Student: The target is a BadM/Rrf2 family transcriptional regulator, and the site mixes greasy helical side chains with charged and polar ones. How can a binder cover the first kind while satisfying the second?

The target sequence is: MQLTRFAELGLRVLMYLTESGREQPVTIQEIARQFDVPHNHLVKVVHKLGKLGWVHTLRGRHGGLRLALPAGHMPIGDIVRGMEGDAPLVNCEQPHCTLAGRCLLEGVLNQAVEQFYQSLNHSTLADVCQRGTAQAIAWMHQDYLSQRQDTPPDTTPQP

The starting minibinder, of 92 residues, is: GVWIELMRLILLSQADPTEEEARKYRRQRNELLFTADYDEADQKRAMKYLRKIMNNDSFTNRQRLAAFLKFQAEHGGENATQEDFYKFFLTQ

Tutor: We can compare variants, each made by editing the working design, meaning the best binder so far. All structures and binding effects here are computed, not measured.

Student: With phenylalanine 34 to leucine and arginine 51 to asparagine, does the binder become less sticky?

Tutor: Yes, far less sticky, by prediction. Phe34 originally rests against the target's Ala136 and Met140, and Arg51 hydrogen-bonds to its Gln142. This design has no reliable placement, so its new contacts are unknown.

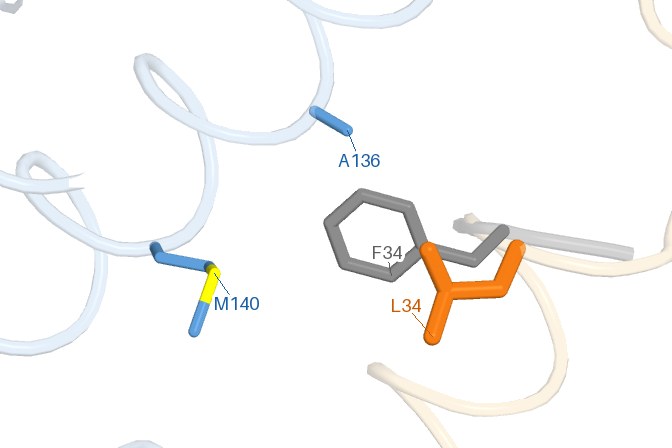
Phenylalanine 34 to leucine, overlaid on the earlier pose, with the old side chain gray, the new one orange, and target Ala136 and Met140 blue. Here and below, any dashes link polar atoms that lie close in one sampled model; only those that persist from model to model count as bonds in the text.

Student: Would arginine 27 to glutamate with alanine 46 to leucine be a gain or a loss?

Tutor: A large predicted loss, with no dependable pose. Arg27's salt bridge to target Asp36 may turn into repulsion, and leucine may crowd target Trp139 where alanine fits.

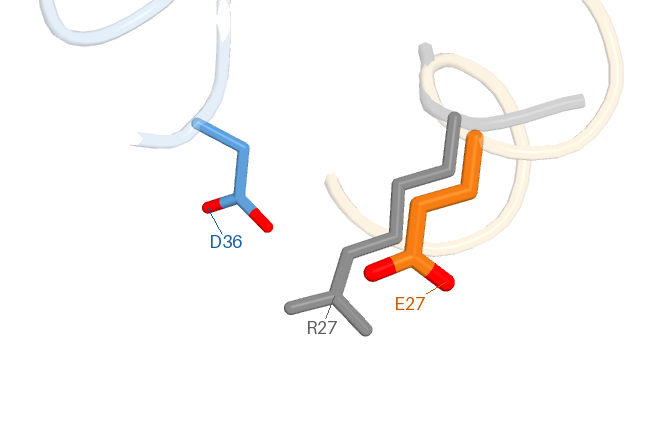
Arginine 27 to glutamate, overlaid on the earlier pose beside target Asp36.

Student: How would you classify isoleucine 10 to valine with leucine 33 to tryptophan?

Tutor: Predicted binding is greatly decreased. Both original residues touch target Trp139. Tryptophan may be too bulky at position 33, but the modelled complex is too uncertain to show it.

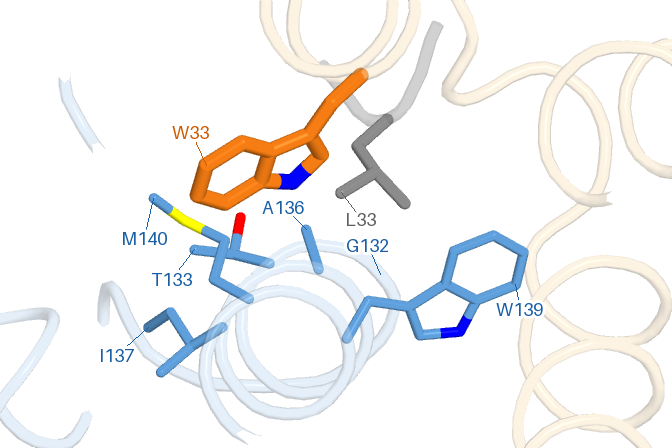
Leucine 33 to tryptophan, near target Ala136, Trp139 and Met140.

Student: Do asparagine 30 to valine and methionine 47 to isoleucine compromise recognition?

Tutor: Yes, severely in the prediction, which finds no convincing arrangement. Valine's side chain cannot hydrogen-bond to the target's Gln34 backbone as Asn30 does, and branched isoleucine may fit target Trp139 less well than flexible methionine.

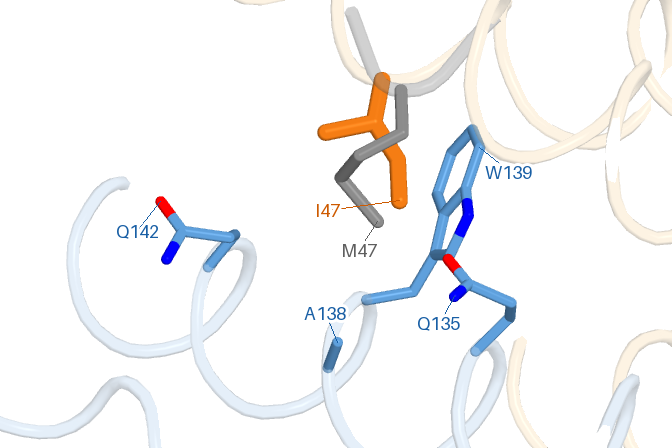
Methionine 47 to isoleucine, near target Ala138, Trp139 and Gln142.

Student: Is the design with serine 13 to asparagine and arginine 29 to tyrosine the better binder?

Tutor: No, it is predicted far worse, and its placement is unresolved. Ser13 hydrogen-bonds to target Asp143, and Arg29 forms a salt bridge with the same acid. Losing that positive charge is one plausible cause.

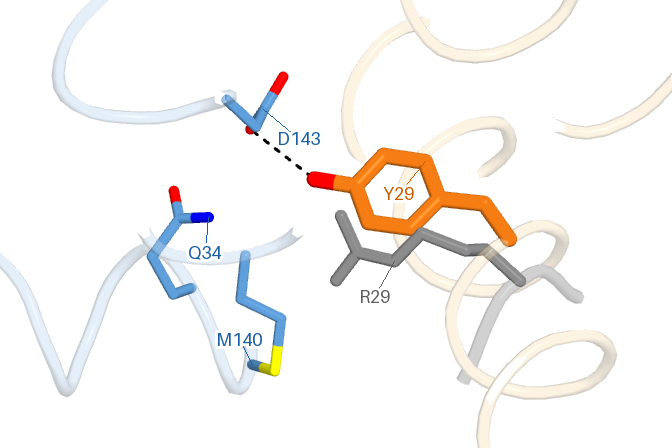
Arginine 29 to tyrosine, near target Gln34, Met140 and Asp143.

Student: Tell me plainly whether aspartate 16 to alanine, tyrosine 38 to tryptophan and glutamine 82 to isoleucine help or harm.

Tutor: They help predicted binding, and all three enter the working design. Loop residue 38 trades a hydrogen bond to the target's Gly132 backbone for packing against its Trp139. Binder Asn61 also reaches target Asp150, while binder Ser13 loses its bond to Asp143. Positions 16 and 82 make no lasting contact, but no edit can be credited alone.

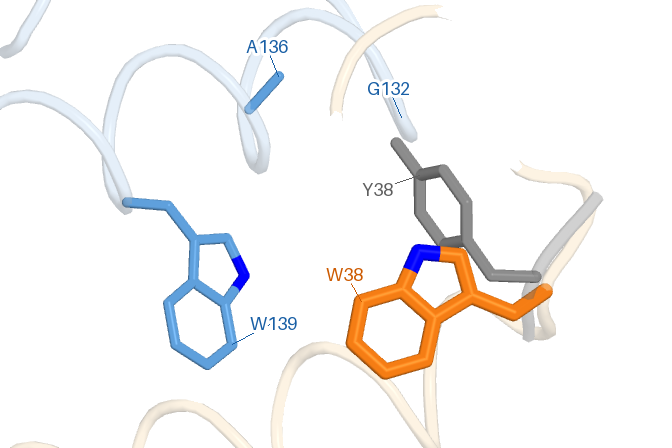
Tyrosine 38 to tryptophan, near target Gly132, Ala136 and Trp139.

Student: With tryptophan 38 to tyrosine and glutamine 43 to serine, is the binder less sticky?

Tutor: No, it is predicted far stickier and becomes the working design. The pose shifts, and the restored Tyr38 hydrogen-bonds to the target backbone at Gly132 and Ala136. On helix 3, Gln43 only leans on target Gln135, whereas Ser43 hydrogen-bonds to both Gln135 and Trp139. The smaller side chain may let this region settle more snugly.

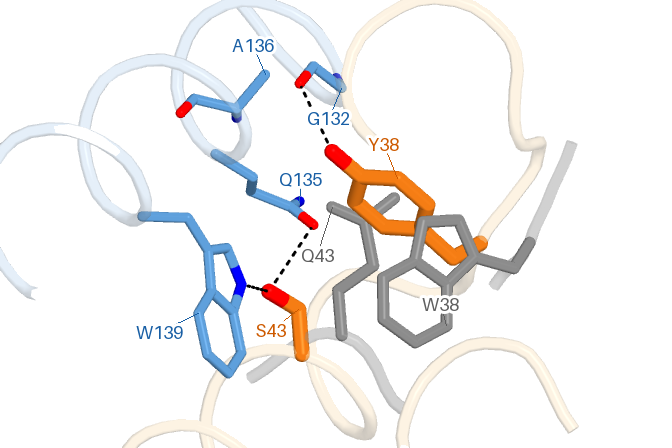
Tryptophan 38 to tyrosine and glutamine 43 to serine, near target Gly132, Gln135, Ala136 and Trp139.

Student: Is leucine 6 to glutamate with arginine 51 to tyrosine a gain or a loss?

Tutor: A large computed loss, leaving no trustworthy pose. Leu6 lies against target Trp139 and Arg51 against target Gln142. A charge beside that aromatic ring is probably costly, though the tyrosine may contribute.

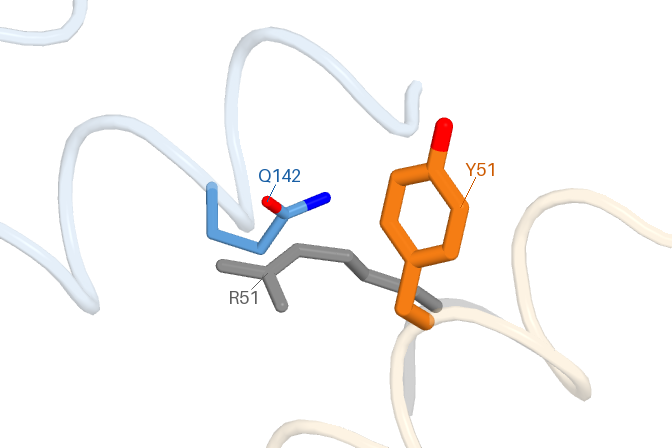
Arginine 51 to tyrosine, overlaid on the earlier pose beside target Gln142.

Student: Is binding increased, decreased or unchanged by arginine 23 to methionine and arginine 27 to tyrosine?

Tutor: Decreased, in the model. Both helix 2 arginines form salt bridges with target Asp36. Met23 still touches it and Tyr27 has no stable partner, suggesting that packing cannot replace charge pairing here.

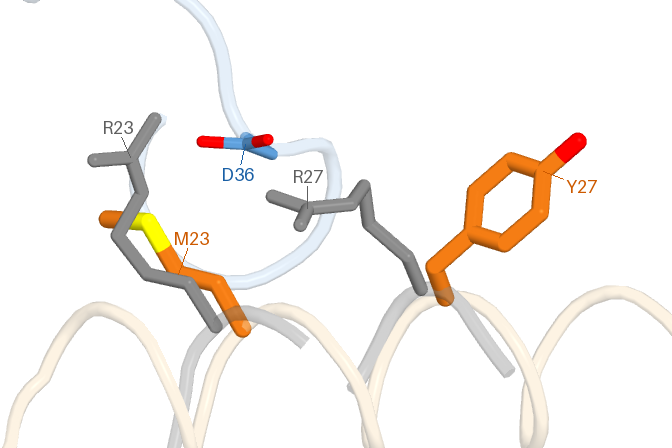
Arginine 23 to methionine and arginine 27 to tyrosine, near target Asp36.

Student: Does recognition suffer with isoleucine 10 to serine and arginine 23 to valine?

Tutor: Yes, it is predicted to suffer. Ser10 replaces packing against target Trp139 and Asp143 with hydrogen bonds, while Val23 loses the salt bridge to target Asp36. The new bonds apparently do not cover the losses.

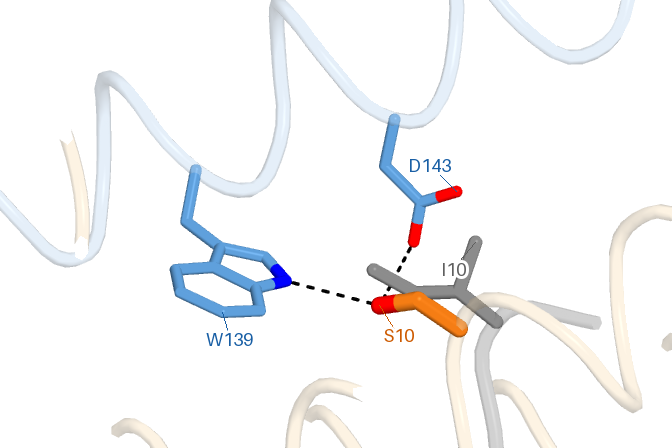
Isoleucine 10 to serine, near target Trp139 and Asp143.

Student: Do proline 17 to isoleucine and arginine 26 to tryptophan make a better binder?

Tutor: No, a far worse one by prediction. Despite their like charges, binder Arg26 lies along target Arg33 and hydrogen-bonds to its backbone; Trp26 keeps only the packing. Position 17 has no persistent contact, though removing proline could loosen its loop.

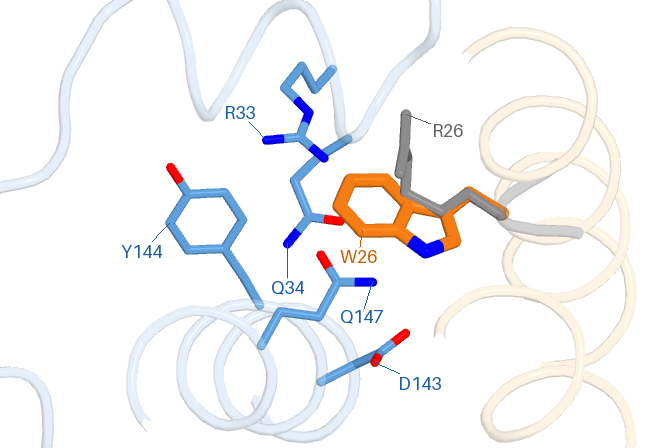
Arginine 26 to tryptophan, with target residues including Arg33 and Gln34.

Student: Do threonine 60 to serine, leucine 90 to lysine and threonine 91 to serine help or harm?

Tutor: Neither, really: predicted binding is similar, so the working design stays. Loop residue Thr60 hydrogen-bonds to target Asp150, which Ser60 only grazes, so that bond seems dispensable. The helix 5 edits make no regular target contact.

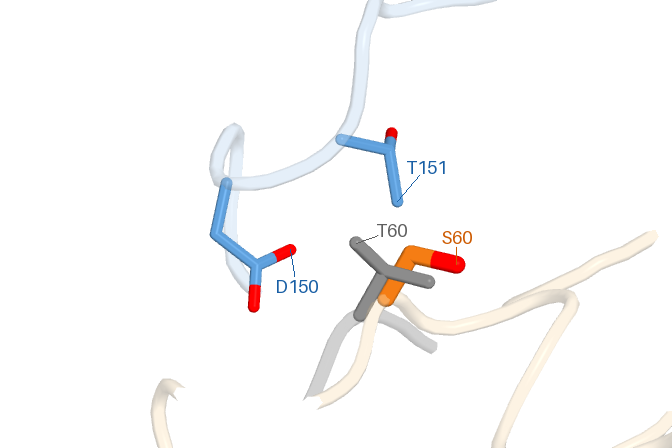
Threonine 60 to serine, near target Asp150 and Thr151.

Student: Does stickiness drop with glutamine 14 to methionine and arginine 23 to lysine?

Tutor: Yes, it is predicted to drop sharply. Met14 offers packing in place of Gln14's hydrogen bonds to target Asp143. Lys23 stays positive but scarcely reaches target Asp36, suggesting that arginine's length and forked tip matter.

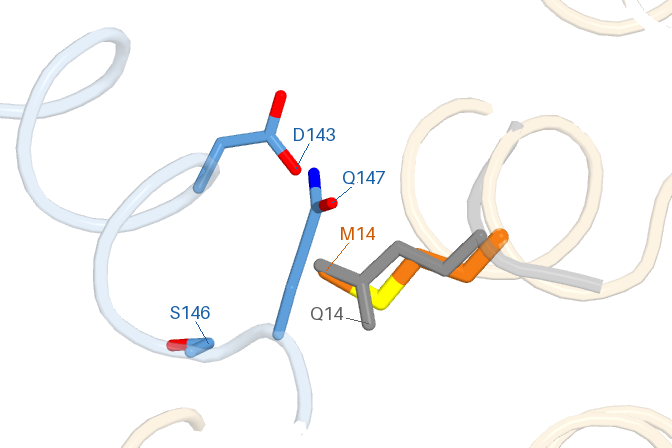
Glutamine 14 to methionine, near target Asp143, Ser146 and Gln147.

Student: Would arginine 26 to threonine with serine 43 to leucine bring a gain or a loss?

Tutor: A large loss is expected. Thr26 touches target Gln34 but gives up the bond to the target's Arg33 backbone. Leu43 still contacts target Trp139 but loses Gln135, and binder Tyr38 loses contacts too, perhaps displaced by the added bulk.

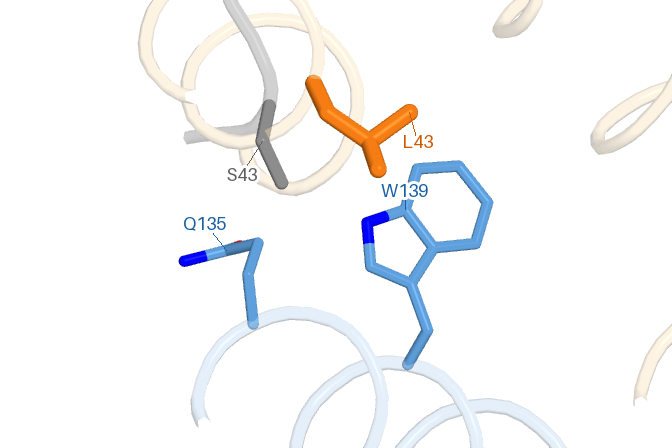
Serine 43 to leucine, near target Gln135 and Trp139.

Student: How would you classify glutamine 14 to lysine with leucine 50 to phenylalanine?

Tutor: Predicted binding is increased, and both edits join the working design. On helix 1, Lys14 keeps the bond to the target's Asp143 backbone, forms a salt bridge with that acid, and hydrogen-bonds to target Ser146. On helix 3, Leu50 touches only target Trp139, while Phe50 also covers Gln142, Asp143 and Ser146. Either edit, or both, could be responsible.

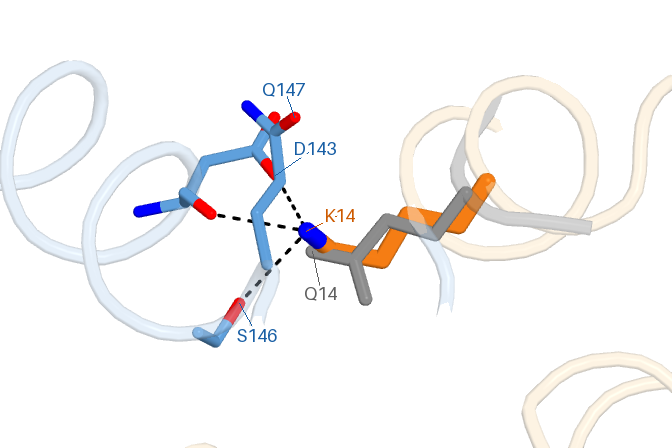
Glutamine 14 to lysine, near target Asp143, Ser146 and Gln147.

Student: Do glutamate 40 to tryptophan and asparagine 61 to histidine compromise recognition?

Tutor: No, modelled recognition is about the same, and neither edit is kept. Trp40 touches target Gln135 as glutamate does. His61 gives up Asn61's hydrogen bonds to target Asp150, again suggesting a forgiving edge.

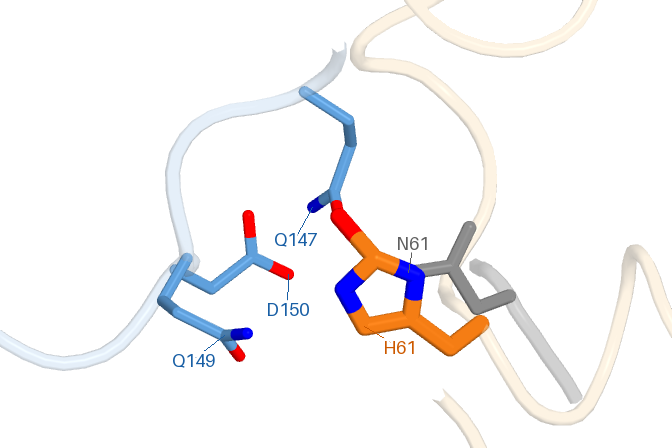
Asparagine 61 to histidine, near target Gln147, Gln149 and Asp150.

Student: Is the binder better with lysine 14 to asparagine and leucine 33 to glutamine?

Tutor: No, it is predicted far worse. Asn14 retains a bond to target Ser146 but loses those to Asp143. Leu33 nestles against target Ala136 and Trp139, which polar Gln33 merely brushes, so both charge pairing and hydrophobic burial probably suffer.

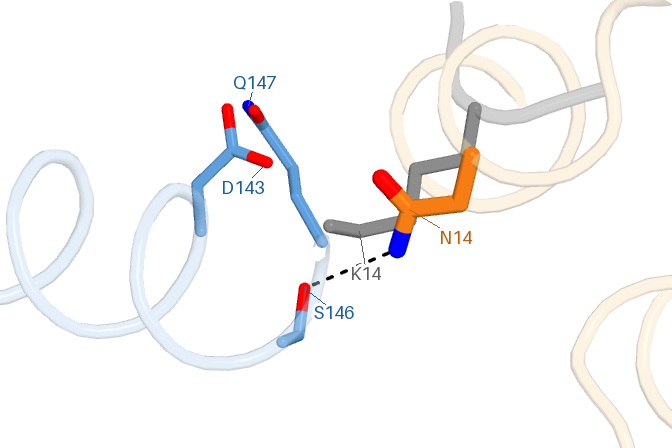
Lysine 14 to asparagine, near target Asp143, Ser146 and Gln147.

Student: Plainly, do methionine 47 to glutamine and arginine 51 to threonine help or harm?

Tutor: Neither, by prediction, so the working design stands. Gln47 keeps methionine's packing against target Trp139 and Gln142 and adds hydrogen bonds to Gln135 and Gln142. That may offset Thr51 having little of arginine's contact with Gln142.

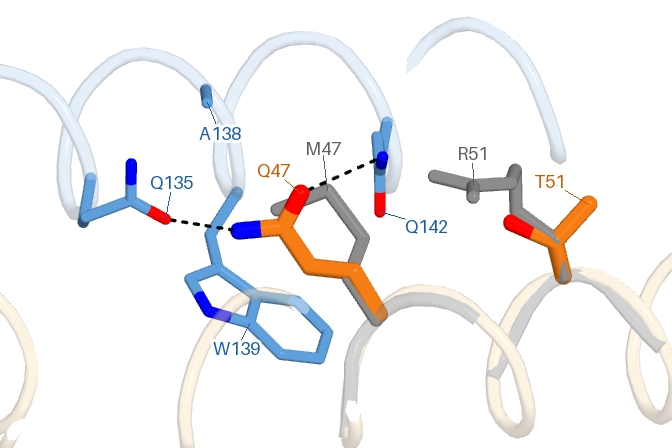
Methionine 47 to glutamine and arginine 51 to threonine, near target Gln135, Ala138, Trp139 and Gln142.

Student: Which design is best overall?

Tutor: The one carrying glutamine 14 to lysine, aspartate 16 to alanine, glutamine 43 to serine, leucine 50 to phenylalanine and glutamine 82 to isoleucine. It is predicted to bind far better than the start, with a confidently modelled interface.

Its sequence is: GVWIELMRLILLSKAAPTEEEARKYRRQRNELLFTADYDEADSKRAMKYFRKIMNNDSFTNRQRLAAFLKFQAEHGGENATIEDFYKFFLTQ

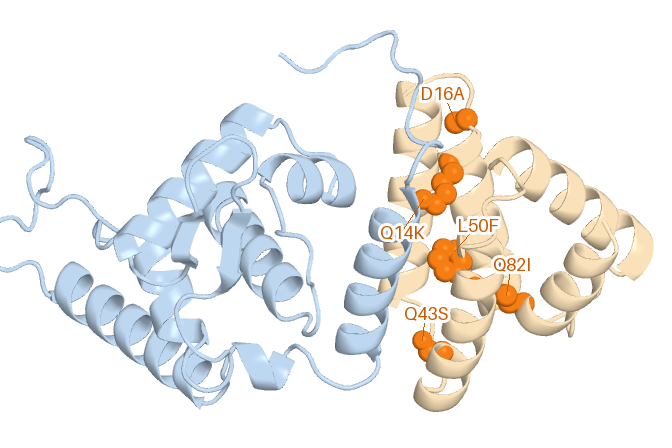
The final complex, with the target pale blue, the binder pale orange, and side chains that differ from the start as orange spheres.

Student: So what does this target want from a binder?

Tutor: The predictions favor a hydrophobic cradle around the target's Ala136, Trp139 and Met140, built from binder Leu6, Leu33, Phe34, a small Ala46, Met47 and Phe50, with Ile10 alongside. At its rim, they favor Tyr38 and a small, polar Ser43 for hydrogen bonding.

They also favor positive partners for the target's acids: binder Lys14 and Arg29 for Asp143, and binder Arg23 and Arg27 for Asp36. Binder Arg26 and Asn30 hold the nearby target backbone, while positions 40, 47, 51, 60 and 61 tolerate some substitutions.

They disfavor charge or excess bulk in the cradle, a polar residue at 33, and replacing the helix 2 arginines. Since the edits come in groups, each of these preferences remains an inference.